Interviewer: The target is a TfoX/Sxy family protein from Stappia, possibly a single domain of it: MTVGATLEWLSEQLEILGPLRIKRMFGGAGLFASDVMFALEIDGAAYFKVDDATRPDFEAAGSEPFIYRTKVRTVATSYWRVPDHLLDEPDELVEWGGRALAAARREAAAKPAKKRKRKSEE

The starting minibinder is: SSAIESMLINVEFFLPLFLKNVDKDEEQAKEDFDYLFDFWEDVYDRLEAAKDSSPEAREMLEELKKVYRILMYYREKLFGQ

In silico complex, binder last:
């Protein structure tokens, strides 16, 4: 099994969105536009970044968030499975990739100014 | 509030993945740590700003402090800090 192979294919399909970079991370891979990650590969499956603005589209397509489970809790992440039908629909895949990138950029733009705190918290 | 909770969830999602893989490749673990710590800092700053006006933010901040102790252990292990 080659880590990042699904994202490599996806990056080729999404190249019109601009320069994309794949980076191995957390035992999987992330797909970045500049310094903003908008897709993730876990165990060979691709997930797109989702926020409140795009969640209804993913729900309507029958997608589900990646769910992380421990013995004591279940956590639904903001990364939702790329719907299987998009694998045969290149123009629609680009639209959905664009939504994922927009969601990731909205999250990044909401970050406060960095580097004003230097002390270890706690 | 919903956005802050989502970011906390991403911190809590990435932490176990980081821990599962931290001993497999030191250079990769350093990069993963930097990414995860940036997320942690962003969420921490937002919660600190909201803690006096939101009991939920205060509770979430306590959860982030628990994650902080784990991150500081690995910062020392990976970077000598």

Where do they meet?

Designer: The binder's first helix lies against target Phe26, Leu40, Phe66, Tyr68 and Ser78. Its second helix meets target Arg24, Met25 and Phe26 and reaches Lys111. All structures and binding effects here are computed estimates, untested by experiment.

Interviewer: The first design combines p.Glu12Tyr and p.Asp45Val. Binder Glu12 forms a salt bridge with target Arg73, while Asp45 has no stable partner. Would I regret ordering it?

Designer: Not really; predicted binding is about the same. Tyr12 rests against target Tyr68 and Val45 against target Lys114. The salt bridge may be dispensable, or the new packing may offset its loss. The starting design remains the current lead.

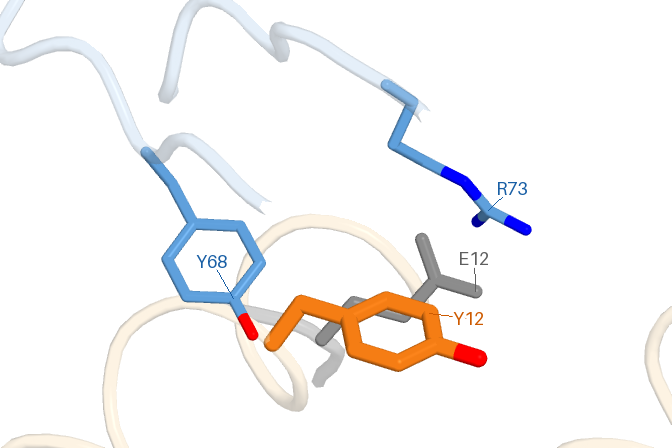
The p.Glu12Tyr mutation near target Tyr68 and Arg73, with the old side chain gray, the new one orange and target residues blue. Only one of the repeated predictions is pictured each time, with dashes for its possible hydrogen bonds; only those that persist from model to model count as bonds in the text.

Interviewer: Binder Asp32, in the second helix, touches target Met25 and Phe26 and hydrogen-bonds to the Phe26 backbone. How does p.Asp32Gln change affinity?

Designer: It is predicted to lower it sharply, so Asp32 stays. No reliable bound arrangement emerges. A carboxylate may hold that backbone better than a neutral amide can.

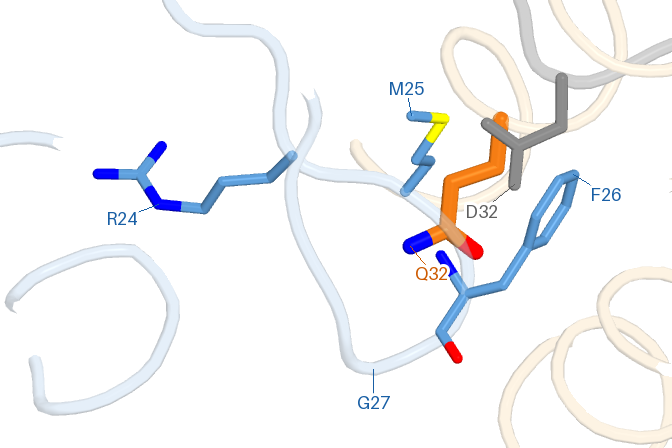
The p.Asp32Gln mutation beside target Arg24, Met25, Phe26 and Gly27.

Interviewer: Binder Phe13, in the first helix, contacts target Leu40, Ile42, Phe66, Tyr68 and Thr77. Where should p.Phe13Leu rank against the current lead?

Designer: Above it in predicted binding, and it takes over. Leu13 touches target Phe66 and Thr77. Elsewhere, binder Ser6 gains a hydrogen bond to target Glu107, and binder Phe14 reaches target Met37. Leucine's own contacts don't explain the gain.

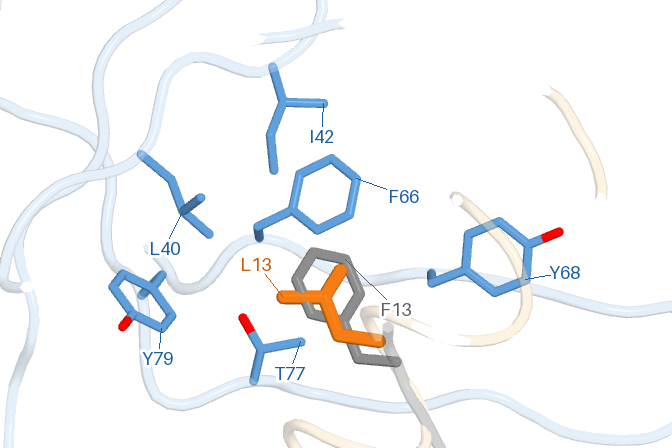
The p.Phe13Leu mutation among target Leu40, Ile42, Phe66, Tyr68 and Thr77.

Interviewer: Binder Asn10 hydrogen-bonds to target Ser78 and rests on Tyr79, while binder Glu12 pairs with target Arg73. Does p.Asn10Val with p.Glu12Asp leave binding unchanged?

Designer: No, predicted binding falls steeply, and both are dropped. The binder shifts, Val10 has no lasting contact, and Asp12 touches target Val75. Valine's side chain cannot hydrogen-bond, which may matter, but the two effects aren't separable.

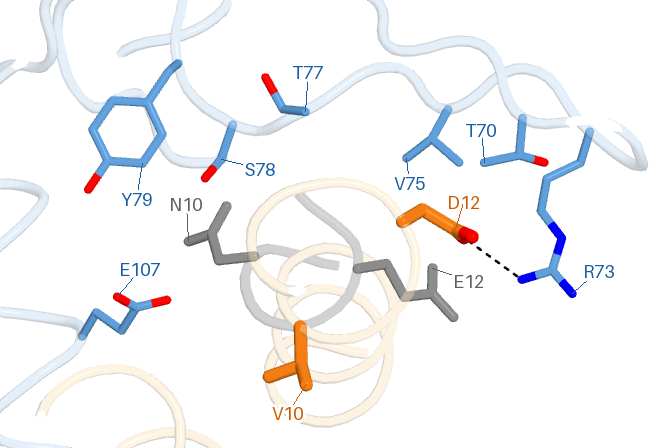
The p.Asn10Val and p.Glu12Asp mutations near target Arg73, Val75, Ser78 and Tyr79.

Interviewer: Would I regret ordering p.Asn10Asp, at that same contact with target Ser78 and Tyr79?

Designer: No, it improves predicted binding and becomes the current lead. Asp10 hydrogen-bonds to both the side chain and backbone of target Ser78, stays against Tyr79 and adds a salt bridge to Lys49. Those gains probably outweigh the like charge of nearby target Glu107.

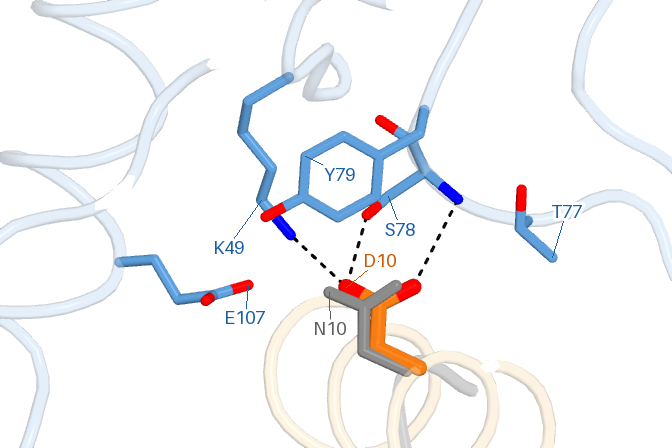
The p.Asn10Asp mutation with target Lys49, Ser78, Tyr79 and Glu107.

Interviewer: Binder Phe14 sits against target Phe26, Met37 and Tyr79. What does p.Phe14Trp do to affinity?

Designer: It lowers it in the prediction, so Phe14 stays. Trp14 keeps those partners and adds target Leu40, but binder Asp10 loses touch with target Tyr79. The larger ring may disturb its neighbor's fit.

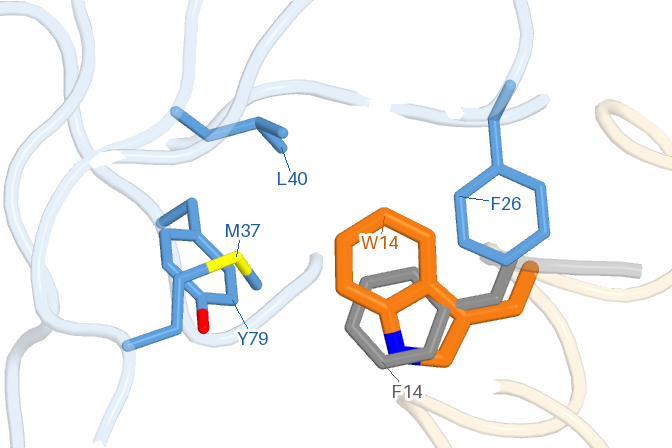
The p.Phe14Trp mutation among target Phe26, Met37, Leu40 and Tyr79.

Interviewer: Binder Asp25 lies in a loop without a consistent target contact. How should p.Asp25Ser rank?

Designer: Level with the current lead in predicted binding, so it isn't adopted. Ser25 finds no partner either, presumably being too far from the target.

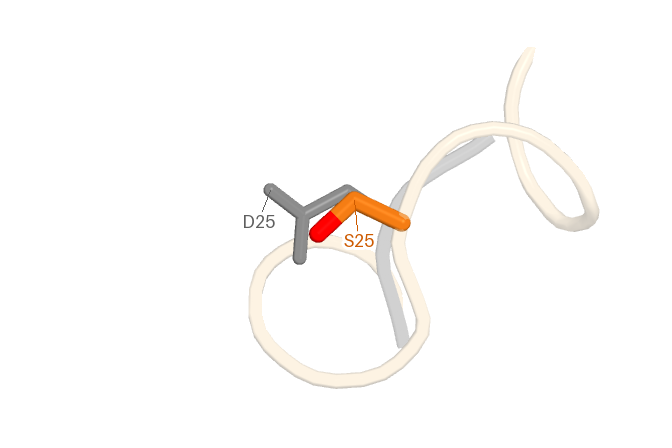
The p.Asp25Ser mutation, with no target residue close enough to draw.

Interviewer: Binder Asp10 engages target Lys49, Ser78 and Tyr79, and binder Tyr35, in the second helix, touches target Met25, Phe26 and Phe32. Is binding unchanged by p.Asp10Asn with p.Tyr35Arg?

Designer: No, predicted binding goes down, and neither is kept. Asn10 trades those partners for a hydrogen bond to target Glu107. Arg35 loses target Phe32 and brings positive charge near target Lys23. Undoing the aspartate probably contributes, and the arginine may too.

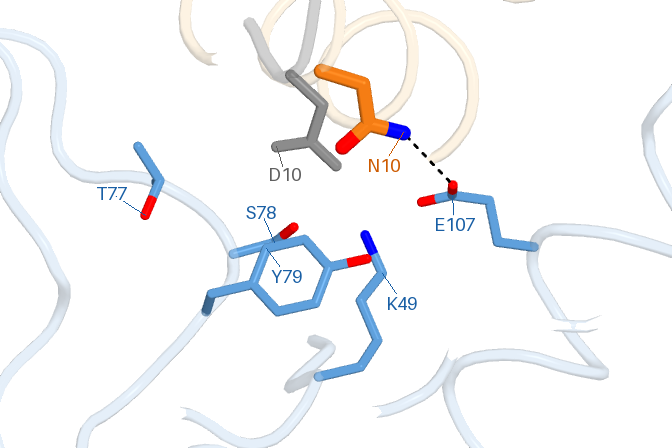
The p.Asp10Asn mutation near target Lys49, Ser78, Tyr79 and Glu107.

Interviewer: Binder Asn21 lies against target Phe26 and Gly27, hydrogen-bonding to the Phe26 backbone. Is p.Asn21Tyr an order I'd regret?

Designer: Not really; modeled binding holds steady, and Asn21 stays. Tyr21 touches both residues without the hydrogen bond. Perhaps the ring's packing compensates.

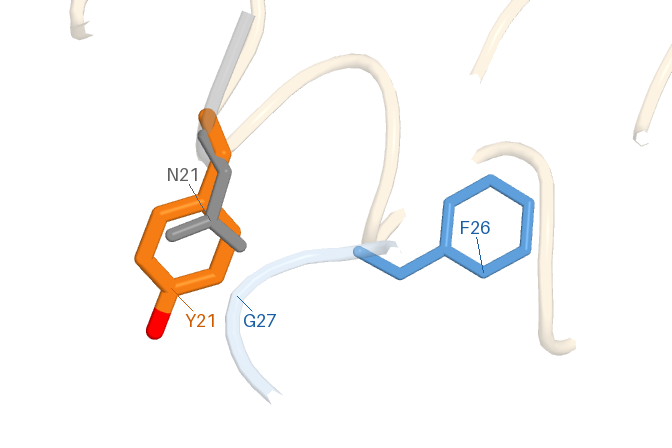
The p.Asn21Tyr mutation beside target Phe26 and Gly27.

Interviewer: How does affinity respond to p.Asp10Tyr, replacing the binder's link to target Lys49, Ser78 and Tyr79?

Designer: Predicted affinity drops greatly, so Asp10 remains. Tyr10 makes no persistent contact, and binder Ser2 and Met7 lose target Asp52 and Glu107, respectively. A bulky neutral ring seems ill suited to this polar spot.

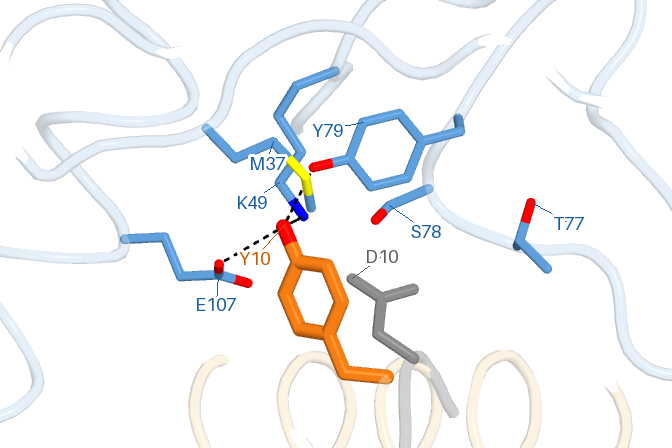
The p.Asp10Tyr mutation near target Lys49, Ser78, Tyr79 and Glu107.

Interviewer: Where does p.Phe14Arg rank, replacing the binder ring that meets target Phe26, Met37 and Tyr79?

Designer: Far below the current lead in predicted binding, and it is discarded. Of those partners, Arg14 retains only Phe26. A charged group probably fits poorly in this hydrophobic patch, even though binder Asp42 gains a salt bridge to target Lys114.

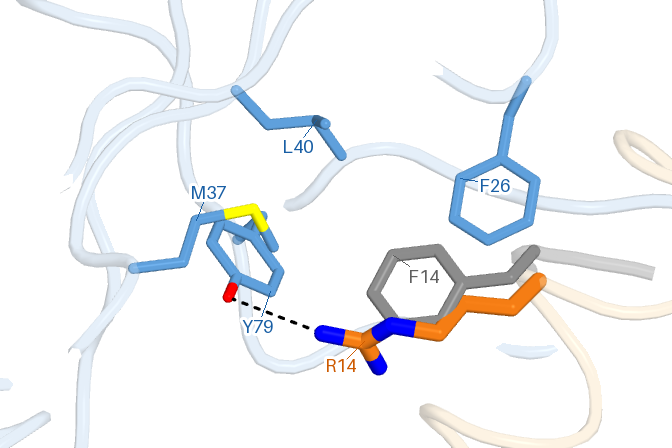
The p.Phe14Arg mutation among target Phe26, Met37, Leu40 and Tyr79.

Interviewer: Binder Leu13 contacts target Phe66, Thr77 and Tyr79, and binder Tyr35 contacts target Met25, Phe26 and Phe32. Does p.Leu13Phe with p.Tyr35Pro leave binding as it is?

Designer: No, predicted binding is much weaker, and the pair is dropped. The model finds no convincing placement for the binder. Proline could disrupt the second helix as well as removing the ring, though this design alone can't assign blame.

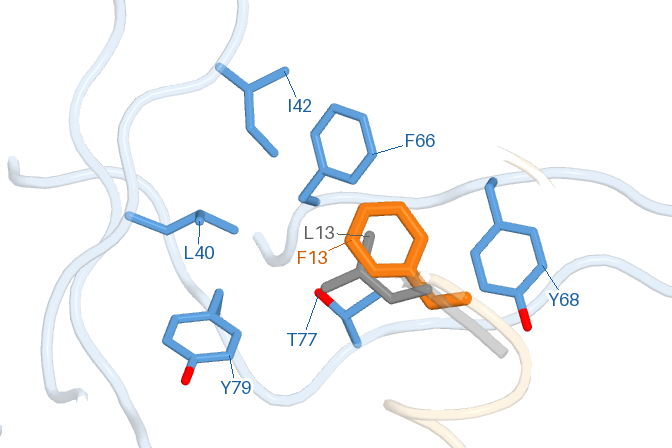
The p.Leu13Phe mutation among target Leu40, Ile42, Phe66, Thr77 and Tyr79.

Interviewer: In the first helix, binder Glu12 pairs with target Arg73, and Pro16 touches target Tyr68. Would I regret p.Glu12Arg with p.Pro16Arg?

Designer: No, predicted binding improves, making this the current lead. Arg12 only grazes target Tyr68, while Arg16 lies against it and hydrogen-bonds to the backbone of target Arg69. Binder Ile9 also gains packing and a backbone hydrogen bond with target Tyr68. Removing proline may steady the helix, but the credit belongs to the pair.

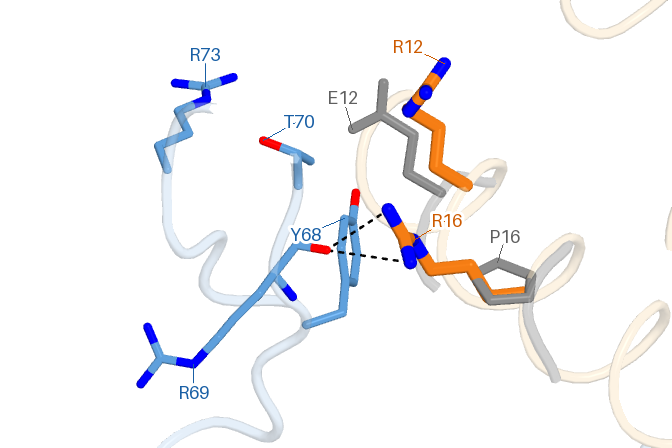
The p.Glu12Arg and p.Pro16Arg mutations near target Tyr68, Arg69 and Arg73.

Interviewer: Binder Leu13 now touches target Phe66 and Thr77. How does p.Leu13Phe alone affect affinity?

Designer: Predicted affinity is about unchanged, and Leu13 stays. Phe13 additionally reaches target Leu40, Ile42, Tyr68 and Tyr79, but binder Ile9, Asp10 and Leu17 lose contacts, perhaps canceling the gain. Leucine's advantage seems to depend on context, and proline now looks the likelier culprit in the earlier pairing.

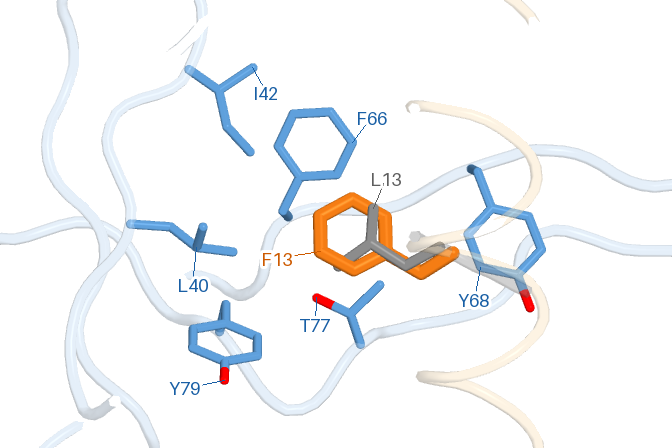
The p.Leu13Phe mutation with target Leu40, Ile42, Phe66, Tyr68, Thr77 and Tyr79.

Interviewer: Binder Asn21 meets target Phe26 and Gly27, whereas Asp45 has no regular partner. How should p.Asn21Tyr with p.Asp45Tyr rank?

Designer: Level with the current lead in predicted binding, so neither carries forward. Tyr21 again keeps the packing and loses the hydrogen bond. Tyr45 settles on nothing, so it probably contributes little.

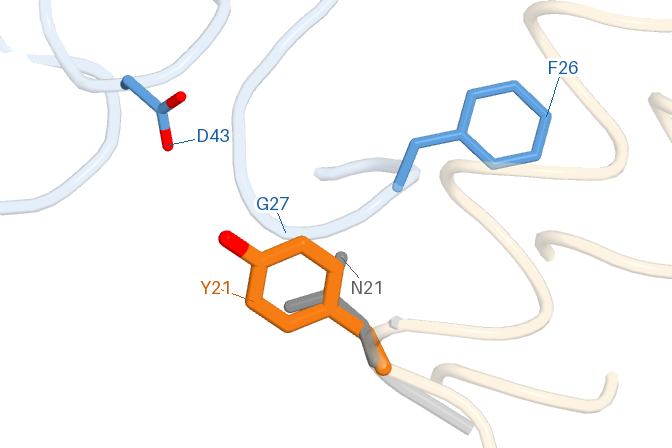
The p.Asn21Tyr mutation near target Phe26, Gly27 and Asp43.

Interviewer: Binder Phe14 contacts target Phe26, Met37 and Tyr79, and binder Asp32 holds target Met25 and the Phe26 backbone. Does binding stay the same with p.Phe14Glu and p.Asp32Glu?

Designer: No, it falls heavily in the prediction, and both are rejected. Glu32 preserves the aspartate's contacts, but Glu14 keeps only target Phe26, which binder Asn21 and Leu36 no longer press against. I suspect the charge at position 14, given the arginine result, though neither mutation is isolated.

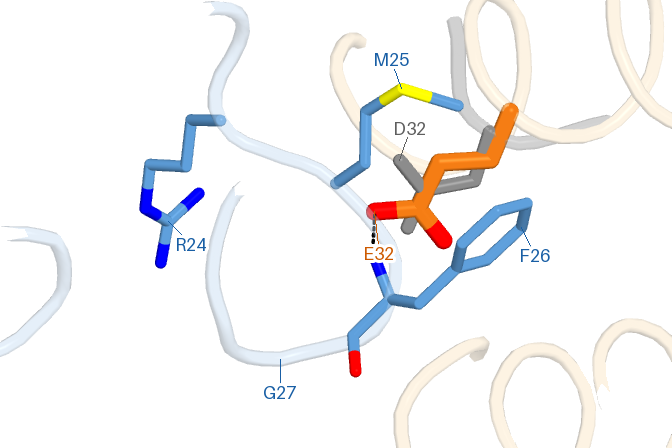
The p.Asp32Glu mutation beside target Arg24, Met25, Phe26 and Gly27.

Interviewer: The binder's Tyr44, in the second helix, and its own Tyr68, in the third, lack stable target contacts. Would I regret p.Tyr44Asp with p.Tyr68Ile?

Designer: Not really; expected binding is similar, and the current lead stands. Neither replacement engages the target, suggesting both lie outside the working interface.

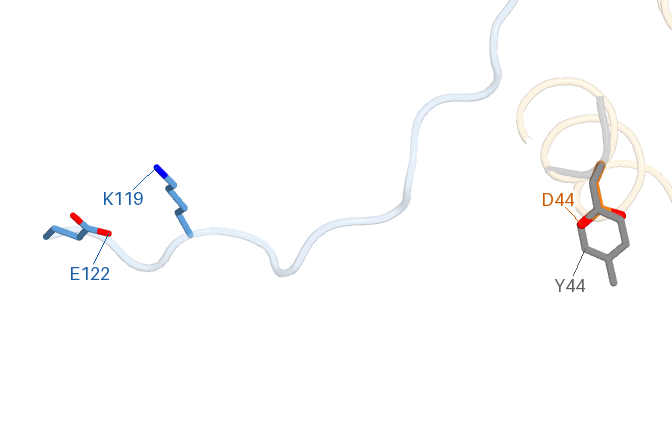
The p.Tyr44Asp mutation with target Lys119 and Glu122.

Interviewer: Binder Asp42, in the second helix, touches target Lys111. How does p.Asp42Glu change affinity?

Designer: The prediction leaves it essentially unchanged, so Asp42 stays. Glu42 adds a salt bridge to that lysine, but water may weaken such a pairing at the interface's edge.

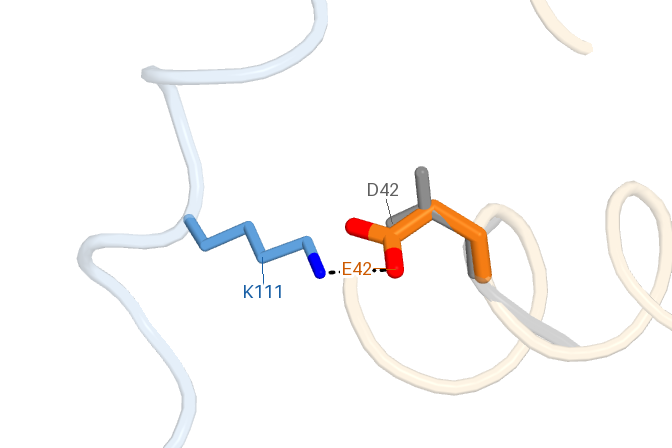
The p.Asp42Glu mutation beside target Lys111.

Interviewer: Which design is best overall?

Designer: The one carrying p.Asn10Asp, p.Glu12Arg, p.Phe13Leu and p.Pro16Arg. It has a confidently modeled interface and is predicted to bind far better than the start. Its sequence is: SSAIESMLIDVRLFLRLFLKNVDKDEEQAKEDFDYLFDFWEDVYDRLEAAKDSSPEAREMLEELKKVYRILMYYREKLFGQ

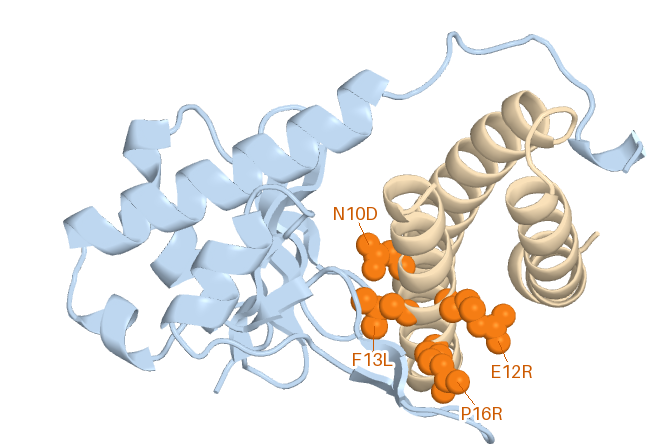
The final complex, with the target pale blue, the binder pale orange and side chains that differ from the start as orange spheres.

Interviewer: What does this target want from a binder?

Designer: The predictions favor aspartate at binder position 10, a small acidic group that reaches target Lys49 and Ser78. At binder position 14 they favor phenylalanine, against target Phe26, Met37 and Tyr79. Binder position 13 suits a hydrophobic side chain facing target Phe66 and Thr77, with leucine and phenylalanine comparable in the final setting. Binder Arg12 and Arg16 are favored together, with Arg16 engaging target Tyr68 and the Arg69 backbone.

In the second helix, the predictions support keeping binder Asp32 and Tyr35 against target Met25 and Phe26, although Tyr35 is never changed alone. They argue against tyrosine at binder position 10, tryptophan or charge at 14, glutamine at 32, and probably valine at 10 and proline at 35. The substitutions at binder positions 21, 25, 42, 44, 45 and 68 make little predicted difference.